# Side-chain swaps in a minibinder against a PilZ domain-containing protein

A methionine on a helix of the target, a PilZ domain-containing protein from Planococcaceae, marked the site studied here. With a nearby proline and isoleucine, it formed a hydrophobic patch among charged residues.

Target sequence: MFYKRLESFRYTFGTPPEITMKIKNASGDIIIYSLLLDISPKGAKVFTEKEIEMVDEFVRLKFILNHEIIIADAKIAWKNQYEEGWLYGVDFERNPIKEMLISNEIRELKEIEMH

Starting 65-residue minibinder: MSEEERVQRGLAEYREAVAIIREQAKAKGRSEEETEEMIREARRIFKEYLGPGGDYDPEEFLAQQ

In silico complex, binder last:
């Protein structure tokens, strides 16, 4: 994958917010809490204290970046053990309305930081 | 699903995205300049969504109707 467009709209949190992730494991659908480390309109990086046990690679994220609740379907792209927990990279499923919403919220966060 | 049906669904979604931007702009008191920038970004996103290679401009398709 060629990444020449990755420099726009990526936002790294100084104080990562806690978000929810809905996943499917052997017991059914469960809710997991994670820290949102960074986000772009195409994907995100999250941190969990425990390894996520899933029956597939799909996750539904629910988060608020500034004002709007965003629900985004995503696929786990990679994971790495880090310190006392796990980092997960997720790629959002292609959804242009969600991309637009995330882009707008990131723009607002960057404007707040300028003040 | 035909290309025409896919494009028409994408155009409906684009109109929804613009409506969301304008509604939020009104609620939040955004300037007209900021609102137009956000619509311009939505237009760019939907170009990539409507067609392979990003050549399907939603505003041009809407003007044809």
């Amino acid at each position: 994958m060629f990444y020449k467009r990755l420099e726009s709209f990526r936002y790294t949190f100084g104080t990562p917010p806690e978000i929810t992730m809905k996943i499917k494991n052997a017991s059914g659908d469960i809710i997991i809490y994670s820290l949102l480390l960074d986000i772009s309109p195409k994907g995100a990086k999250v941190f969990t204290e425990k390894e996520i046990e899933m029956v597939d690679e799909f996750v539904r994220l629910k988060f608020i970046l500034n004002h709007e609740i965003i629900i985004a379907d995503a696929k786990i792209a990679w994971k790495n053990q880090y310190e006392e927990g796990w980092l997960y990279g997720v790629d959002f499923e292609r959804n242009p309305i969600k991309e637009m919403l995330i882009s707008n919220e990131i723009r607002e966060l960057k404007e707040i930081e300028m003040h | 699903m035909s290309e025409e049906e896919r494009v028409q669904r994408g155009l409906a979604e684009y109109r929804e995205a613009v409506a969301i931007i304008r509604e939020q702009a009104k609620a939040k008191g955004r300037s007209e300049e900021e609102t137009e920038e956000m619509i311009r970004e939505a237009r760019r996103i939907f170009k990539e969504y409507l067609g392979p290679g990003g050549d399907y401009d939603p505003e041009e398709f809407l003007a044809q109707q």

All structures and outcomes below were computed by a predictive model, not measured, and real binding may differ.

In the starting design, the binder's first helix lay against target I97 and M100, while its second ran along the target from R94 to R107. Each variant was made from the best design so far and compared with it.

## A27→R

Binder A27, on the first helix, had no lasting contact with the target. With arginine in its place, predicted affinity improved. The new side chain formed a salt bridge with E68 in a target loop, and neighboring binder K28 now also rested against that glutamate. A long, positive side chain probably reached a charge that alanine could not. The swap was carried forward.

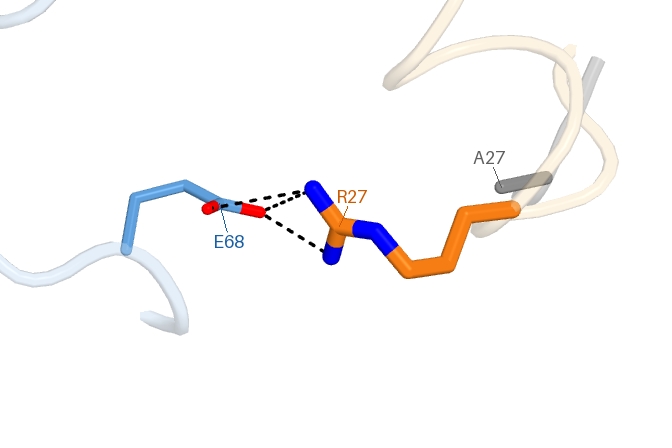
A27→R beside target E68, with the old side chain in gray, the new one in orange and the target residue in blue. Only one of the repeated predictions is pictured each time, with dashes for its possible hydrogen bonds; the discussion ignores those that don't recur across predictions.

## E13→I/I45→L

Binder E13, on the first helix, lay against target I97, and binder I45, on the second, against target P96, E99 and M100. Modelled engagement by this variant waned sharply. The binder could not be placed reliably. Leucine branches differently from isoleucine and may have fitted the patch poorly, but either swap could have been responsible.

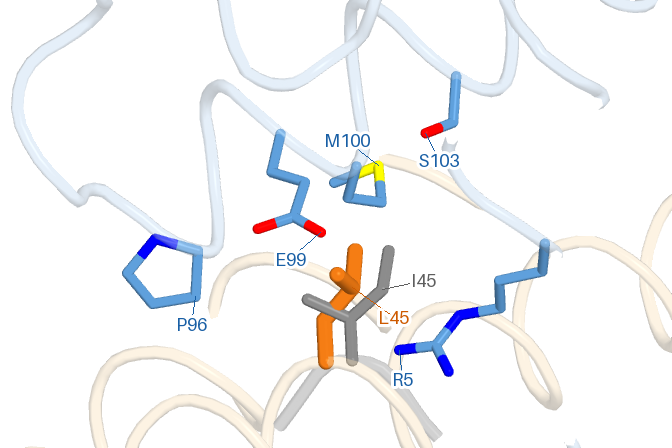
I45→L overlaid on the earlier pose, with target R5, P96, E99, M100 and S103.

## A17→I/E37→Q

Binder A17, on the first helix, grazed target I97 and M100, while binder E37, on the second, leaned on target R107 and formed a salt bridge with it. The interface after these swaps was predicted to be far less stable. No dependable pose emerged. Crowding by isoleucine and loss of the charge pair were both possible causes, which this variant could not separate.

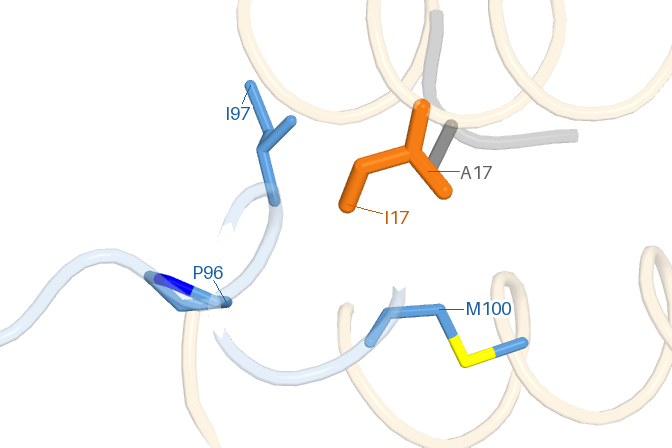
A17→I with target P96, I97 and M100.

## R27→H/K28→Y

Binder R27 paired with target E68. Binder K28 touched target H67 and E68 and formed salt bridges with target E68, E105 and E108. With both replaced, predicted affinity worsened greatly, and the binder's position became uncertain. Tyrosine is uncharged and histidine mostly so, which suggests that this acidic region needed a positive partner, although neither swap was tested alone.

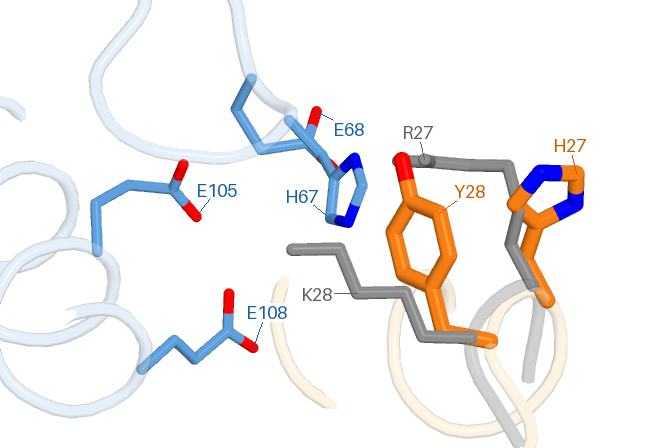
R27→H/K28→Y overlaid on the earlier pose, with target H67, E68, E105 and E108.

## Y49→Q

On the second helix, binder Y49 lay against target R94 and P96 and hydrogen-bonded to target E99. Computed engagement by the glutamine variant fell steeply, leaving no well-defined complex. Glutamine can form hydrogen bonds, but it probably lacked the reach and broad, flat surface that tyrosine offered here.

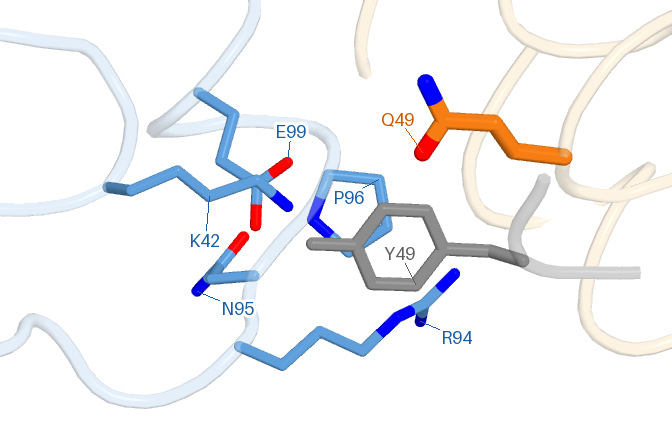
Y49→Q with target K42, R94, N95, P96 and E99.

## Q24→M

Binder Q24, on the first helix, rested against target E68. After the swap to methionine, the modelled interface was much less stable. No trustworthy pose remained to explain why. A polar amide may simply have suited the surroundings of a charged glutamate better than a hydrophobic side chain did.

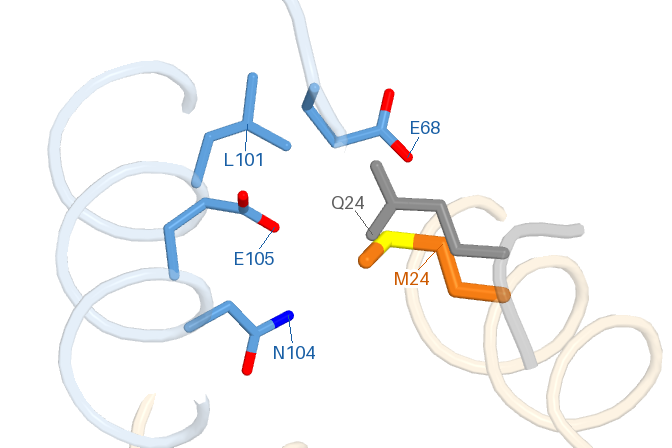
Q24→M with target E68, L101, N104 and E105.

## G10→L/K28→R

Both swaps lay on the binder's first helix, where G10 had no regular target partner and K28 contacted target H67, E68, E105 and E108. Predicted affinity improved. Binder L10 brushed target P96, and R28 kept the salt bridges and the contact with target H67, although binder E37 no longer leaned on target R107.

Leucine favors a helix more than glycine does, and arginine's broad charged group may have suited the clustered glutamates. Neither swap could be credited separately, and both were carried forward with A27→R.

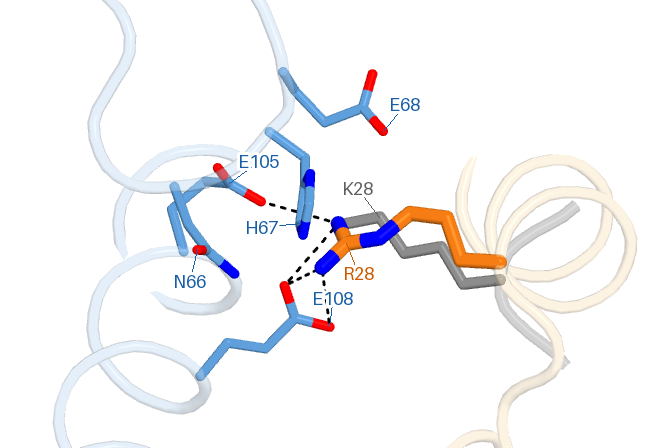
K28→R with target N66, H67, E68, E105 and E108.

## R30→L

Binder R30, in the loop between the helices, formed a salt bridge with target E108. Modelled engagement by the leucine variant intensified.

L30 itself had no persistent target contact. Elsewhere, binder R28 gained a hydrogen bond to target H67, binder E37 settled against target R107 again, and binder M38 gained a backbone hydrogen bond to target N104. Binder E13 and I20 lost their packing against target I97 and M100, respectively, and binder R28 lost its salt bridge to target E68. The benefit was probably indirect, perhaps through a small adjustment of the helices. The swap joined the best design so far.

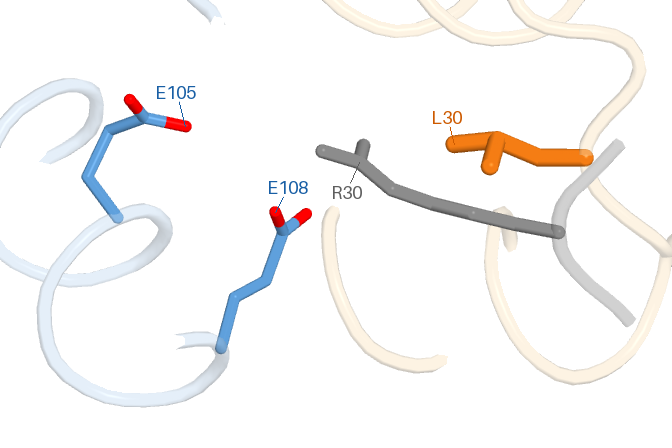
R30→L with target E105 and E108.

## E41→Y

Binder E41, on the second helix, hydrogen-bonded to target S103 and lay against both S103 and N104. With tyrosine there, the interface was expected to be far less stable. The binder adopted a different pose, in which Y41 touched target I69, I70 and I71 and hydrogen-bonded to the backbone of I69 and I71. The ring may have been too bulky for the original polar site, and its new contacts did not compensate.

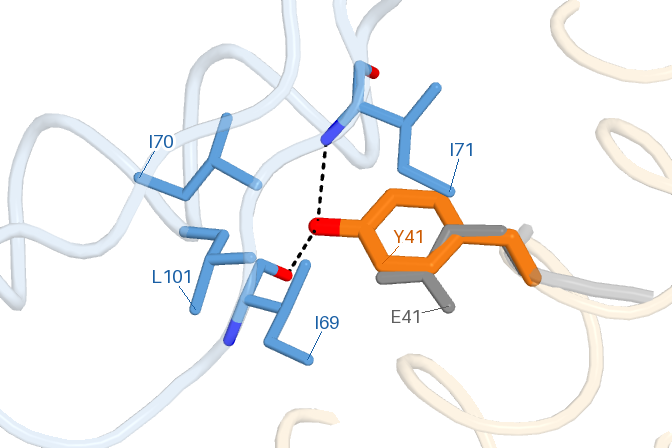
E41→Y with the two binders superimposed, beside target I69, I70, I71 and L101.

## A42→G

Binder A42, on the second helix, made only glancing contact with target M100. With glycine, predicted affinity was roughly maintained. G42 also just reached M100, and binder A17 now packed against that methionine. The alanine methyl group apparently contributed little. The swap was not kept.

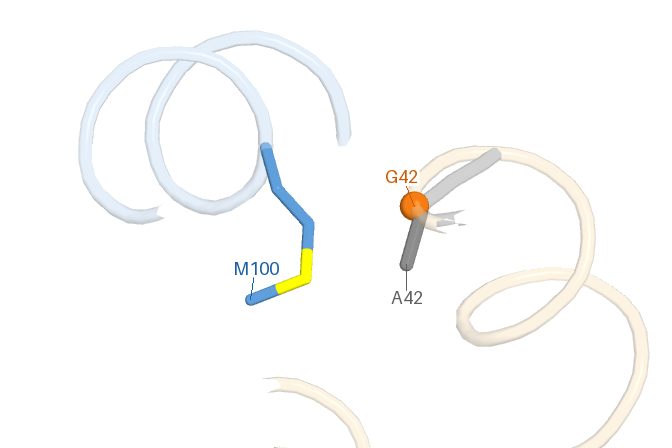
A42→G with target M100.

## A42→F

The same binder alanine, at the edge of target M100, was swapped for phenylalanine. Computed engagement waned severely, and the model found no convincing placement. Given that glycine was tolerated, the likeliest reason was a lack of room for an aromatic ring.

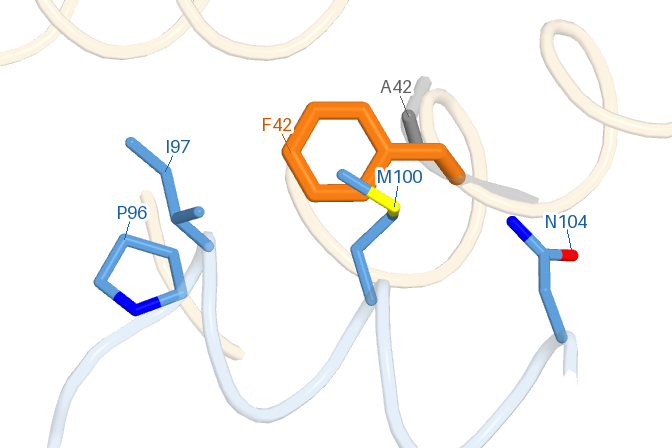
A42→F overlaid on the earlier pose, with target P96, I97, M100 and N104.

## A42→V

Valine next replaced binder A42 and its light contact with target M100. The resulting interface was predicted to be much less stable. V42 did pack against M100, so the contacts alone did not explain the loss. Its branched side chain may have crowded a tight space or suited the helix poorly. More hydrophobic contact did not guarantee a better design.

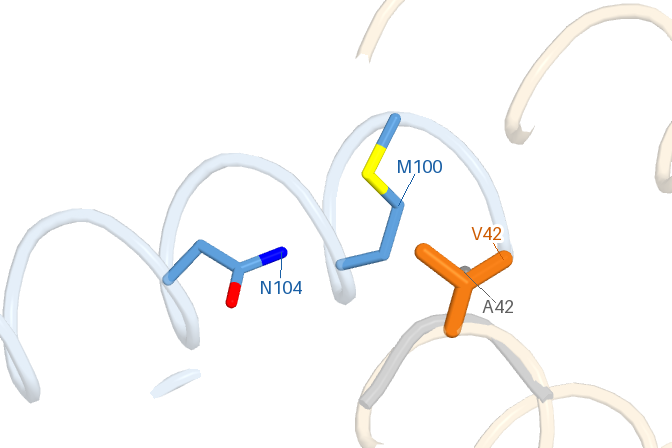
A42→V with target M100 and N104.

## M38→Q

Binder M38, on the second helix, lay against target N104 and made a backbone hydrogen bond to it. With glutamine, predicted affinity dropped greatly. The pose shifted and Q38 held no consistent target contact. Binder E37 parted from target R107, and binder Y49 lost its hydrogen bond to the backbone of target N95. Methionine's flexible, nonpolar chain may have helped seat the whole helix.

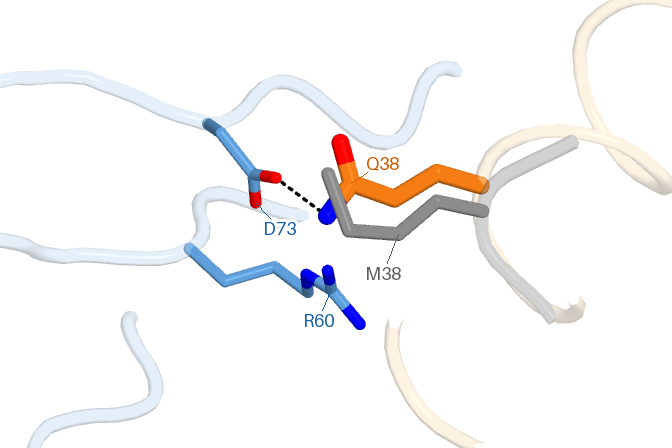
M38→Q with the two binders superimposed, beside target R60 and D73.

## A42→R/F46→L

Binder A42 skimmed target M100, and binder F46, a helical turn further on, rested on target P96. Modelled engagement by this variant weakened drastically, with no reliable pose. Arginine probably overfilled position 42, and leucine may have covered the proline less well than an aromatic ring, but their separate effects were unknown.

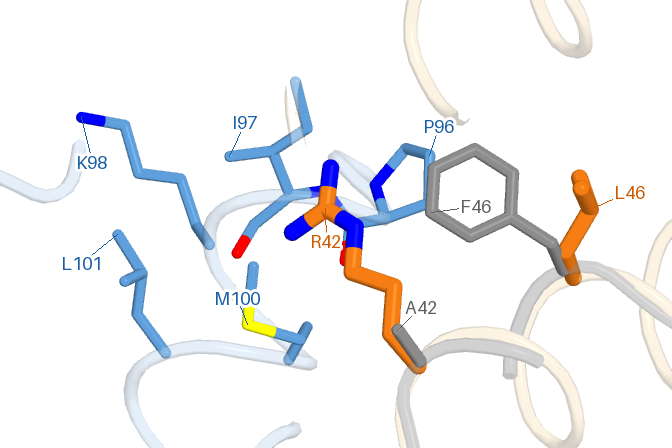
A42→R/F46→L overlaid on the earlier pose, with target P96, I97, K98, M100 and L101.

## R27→S/E37→N

Binder R27 and E37 formed salt bridges with target E68 and R107, respectively, and E37 also sat near the like charge of target E111. After these swaps, the computed interface was far less stable. Neither new residue stayed in contact with the target, and the pose shifted. Target N104 lost its hydrogen bond with binder M38 and its packing with binder E41. The shorter side chains plausibly fell short of their partners, though the loss could not be assigned to either alone.

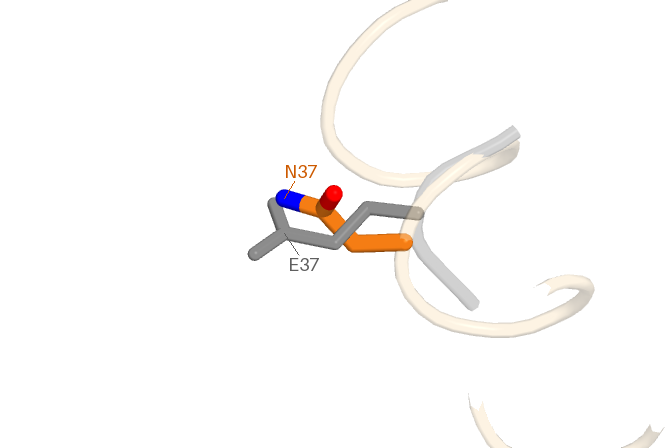
E37→N with the two binders superimposed.

## Y49→F

In the best design so far, binder Y49 packed against target R94, P96 and E99 and hydrogen-bonded to target R94, E99 and the N95 backbone. With phenylalanine, predicted affinity worsened sharply. The complex had no well-supported arrangement. Because the swap removed only the hydroxyl group, tyrosine's hydrogen bonding appeared important. Together with Y49→Q, this suggested a need for both the ring and its polar tip.

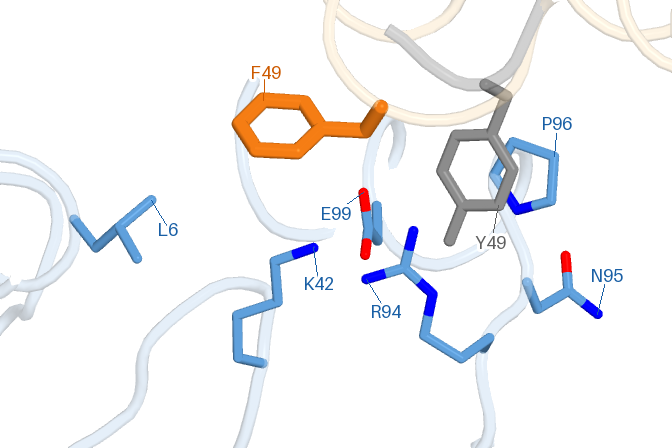
Y49→F overlaid on the earlier pose, with target L6, K42, R94, N95, P96 and E99.

## E37→Q

Binder E37, paired with target R107 and close to target E111, was now swapped alone. Predicted engagement persisted essentially unchanged. Q37 still lay against R107 and hydrogen-bonded to E111, so relief of repulsion may have offset the lost salt bridge. This pointed to A17→I as the likelier cause of the loss with A17→I/E37→Q, although that variant came from an earlier design. Glutamate was retained.

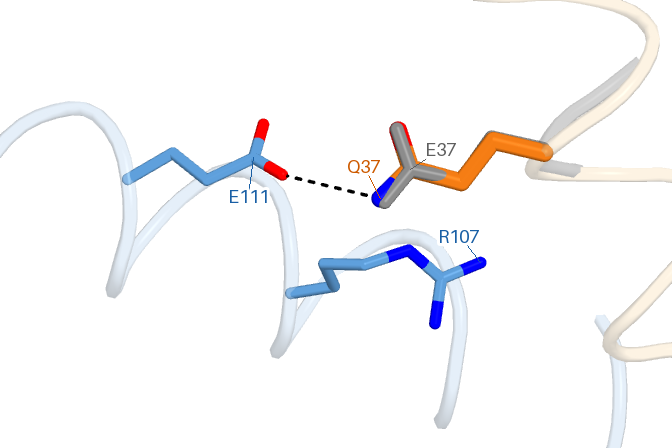
E37→Q with target R107 and E111.

## I45→A

Binder I45 spanned target P96, E99 and M100. With alanine there, the modelled interface was much less stable. The binder took up another pose, in which A45 touched only target P96. A methyl group was probably too small to cover the hydrophobic patch and hold the helix in register.

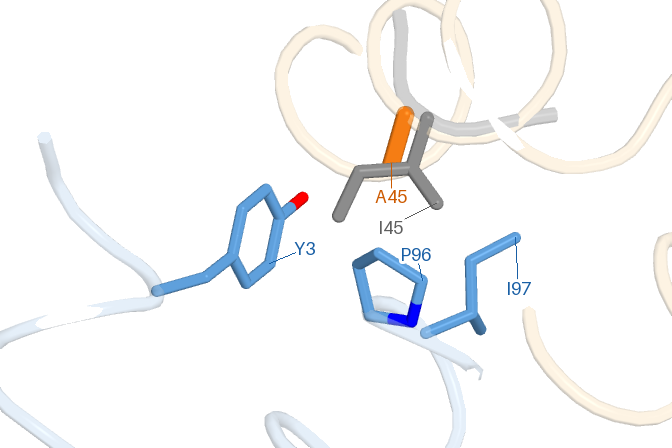
I45→A with the two binders superimposed, beside target Y3, P96 and I97.

## R44→V

Binder R44, on the second helix, only just reached target S103. With valine, predicted affinity worsened. V44 made no sustained target contact, binder E37 lost its packing and salt bridge with target R107, and binder M38 lost its backbone hydrogen bond to target N104. Valine favors helices less than arginine does and may have disturbed these contacts indirectly. The swap was not kept.

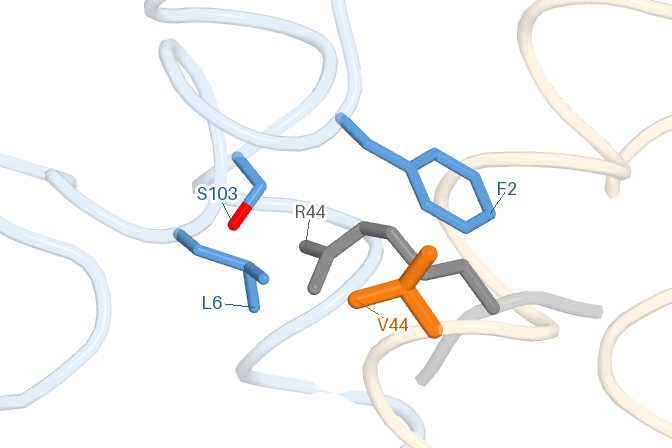
R44→V with target F2, L6 and S103.

## The final design and the target's preferences

The best design overall carried G10→L/A27→R/K28→R/R30→L. It was predicted to engage the target far better than the starting design, and its interface was modelled with confidence.

Final sequence: MSEEERVQRLLAEYREAVAIIREQAKRRGLSEEETEEMIREARRIFKEYLGPGGDYDPEEFLAQQ

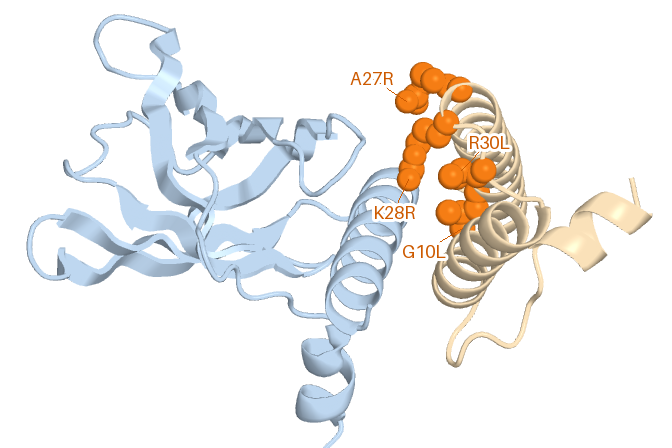
The final complex, with the target in pale blue, the binder in pale orange and the side chains that differ from the start as orange spheres.

The predictions favored a binder that covered the target's hydrophobic patch, with binder I21 and I45 on target M100 and binder I45 and F46 on target P96. Beside the patch, they favored tyrosine at binder position 49, offering a ring and a hydroxyl group to target R94, N95 and E99. Binder M38 and E41 suited the polar stretch at target S103 and N104, while either glutamate or glutamine served at binder position 37, opposite target R107.

Facing the acidic region around target E68 and E108, the predictions favored arginines at binder positions 27 and 28, with polar Q24 nearby. Leucine was preferred at binder loop position 30, whereas the benefit of binder L10 and R28 was seen only as a pair. The changes to avoid, according to the model, were anything larger than alanine at binder position 42 and probably 17, an aromatic ring at 41, glutamine at 38, valine at 44, a small side chain at 45, loss of the hydroxyl at 49, and joint removal of the positive charges at 27 and 28.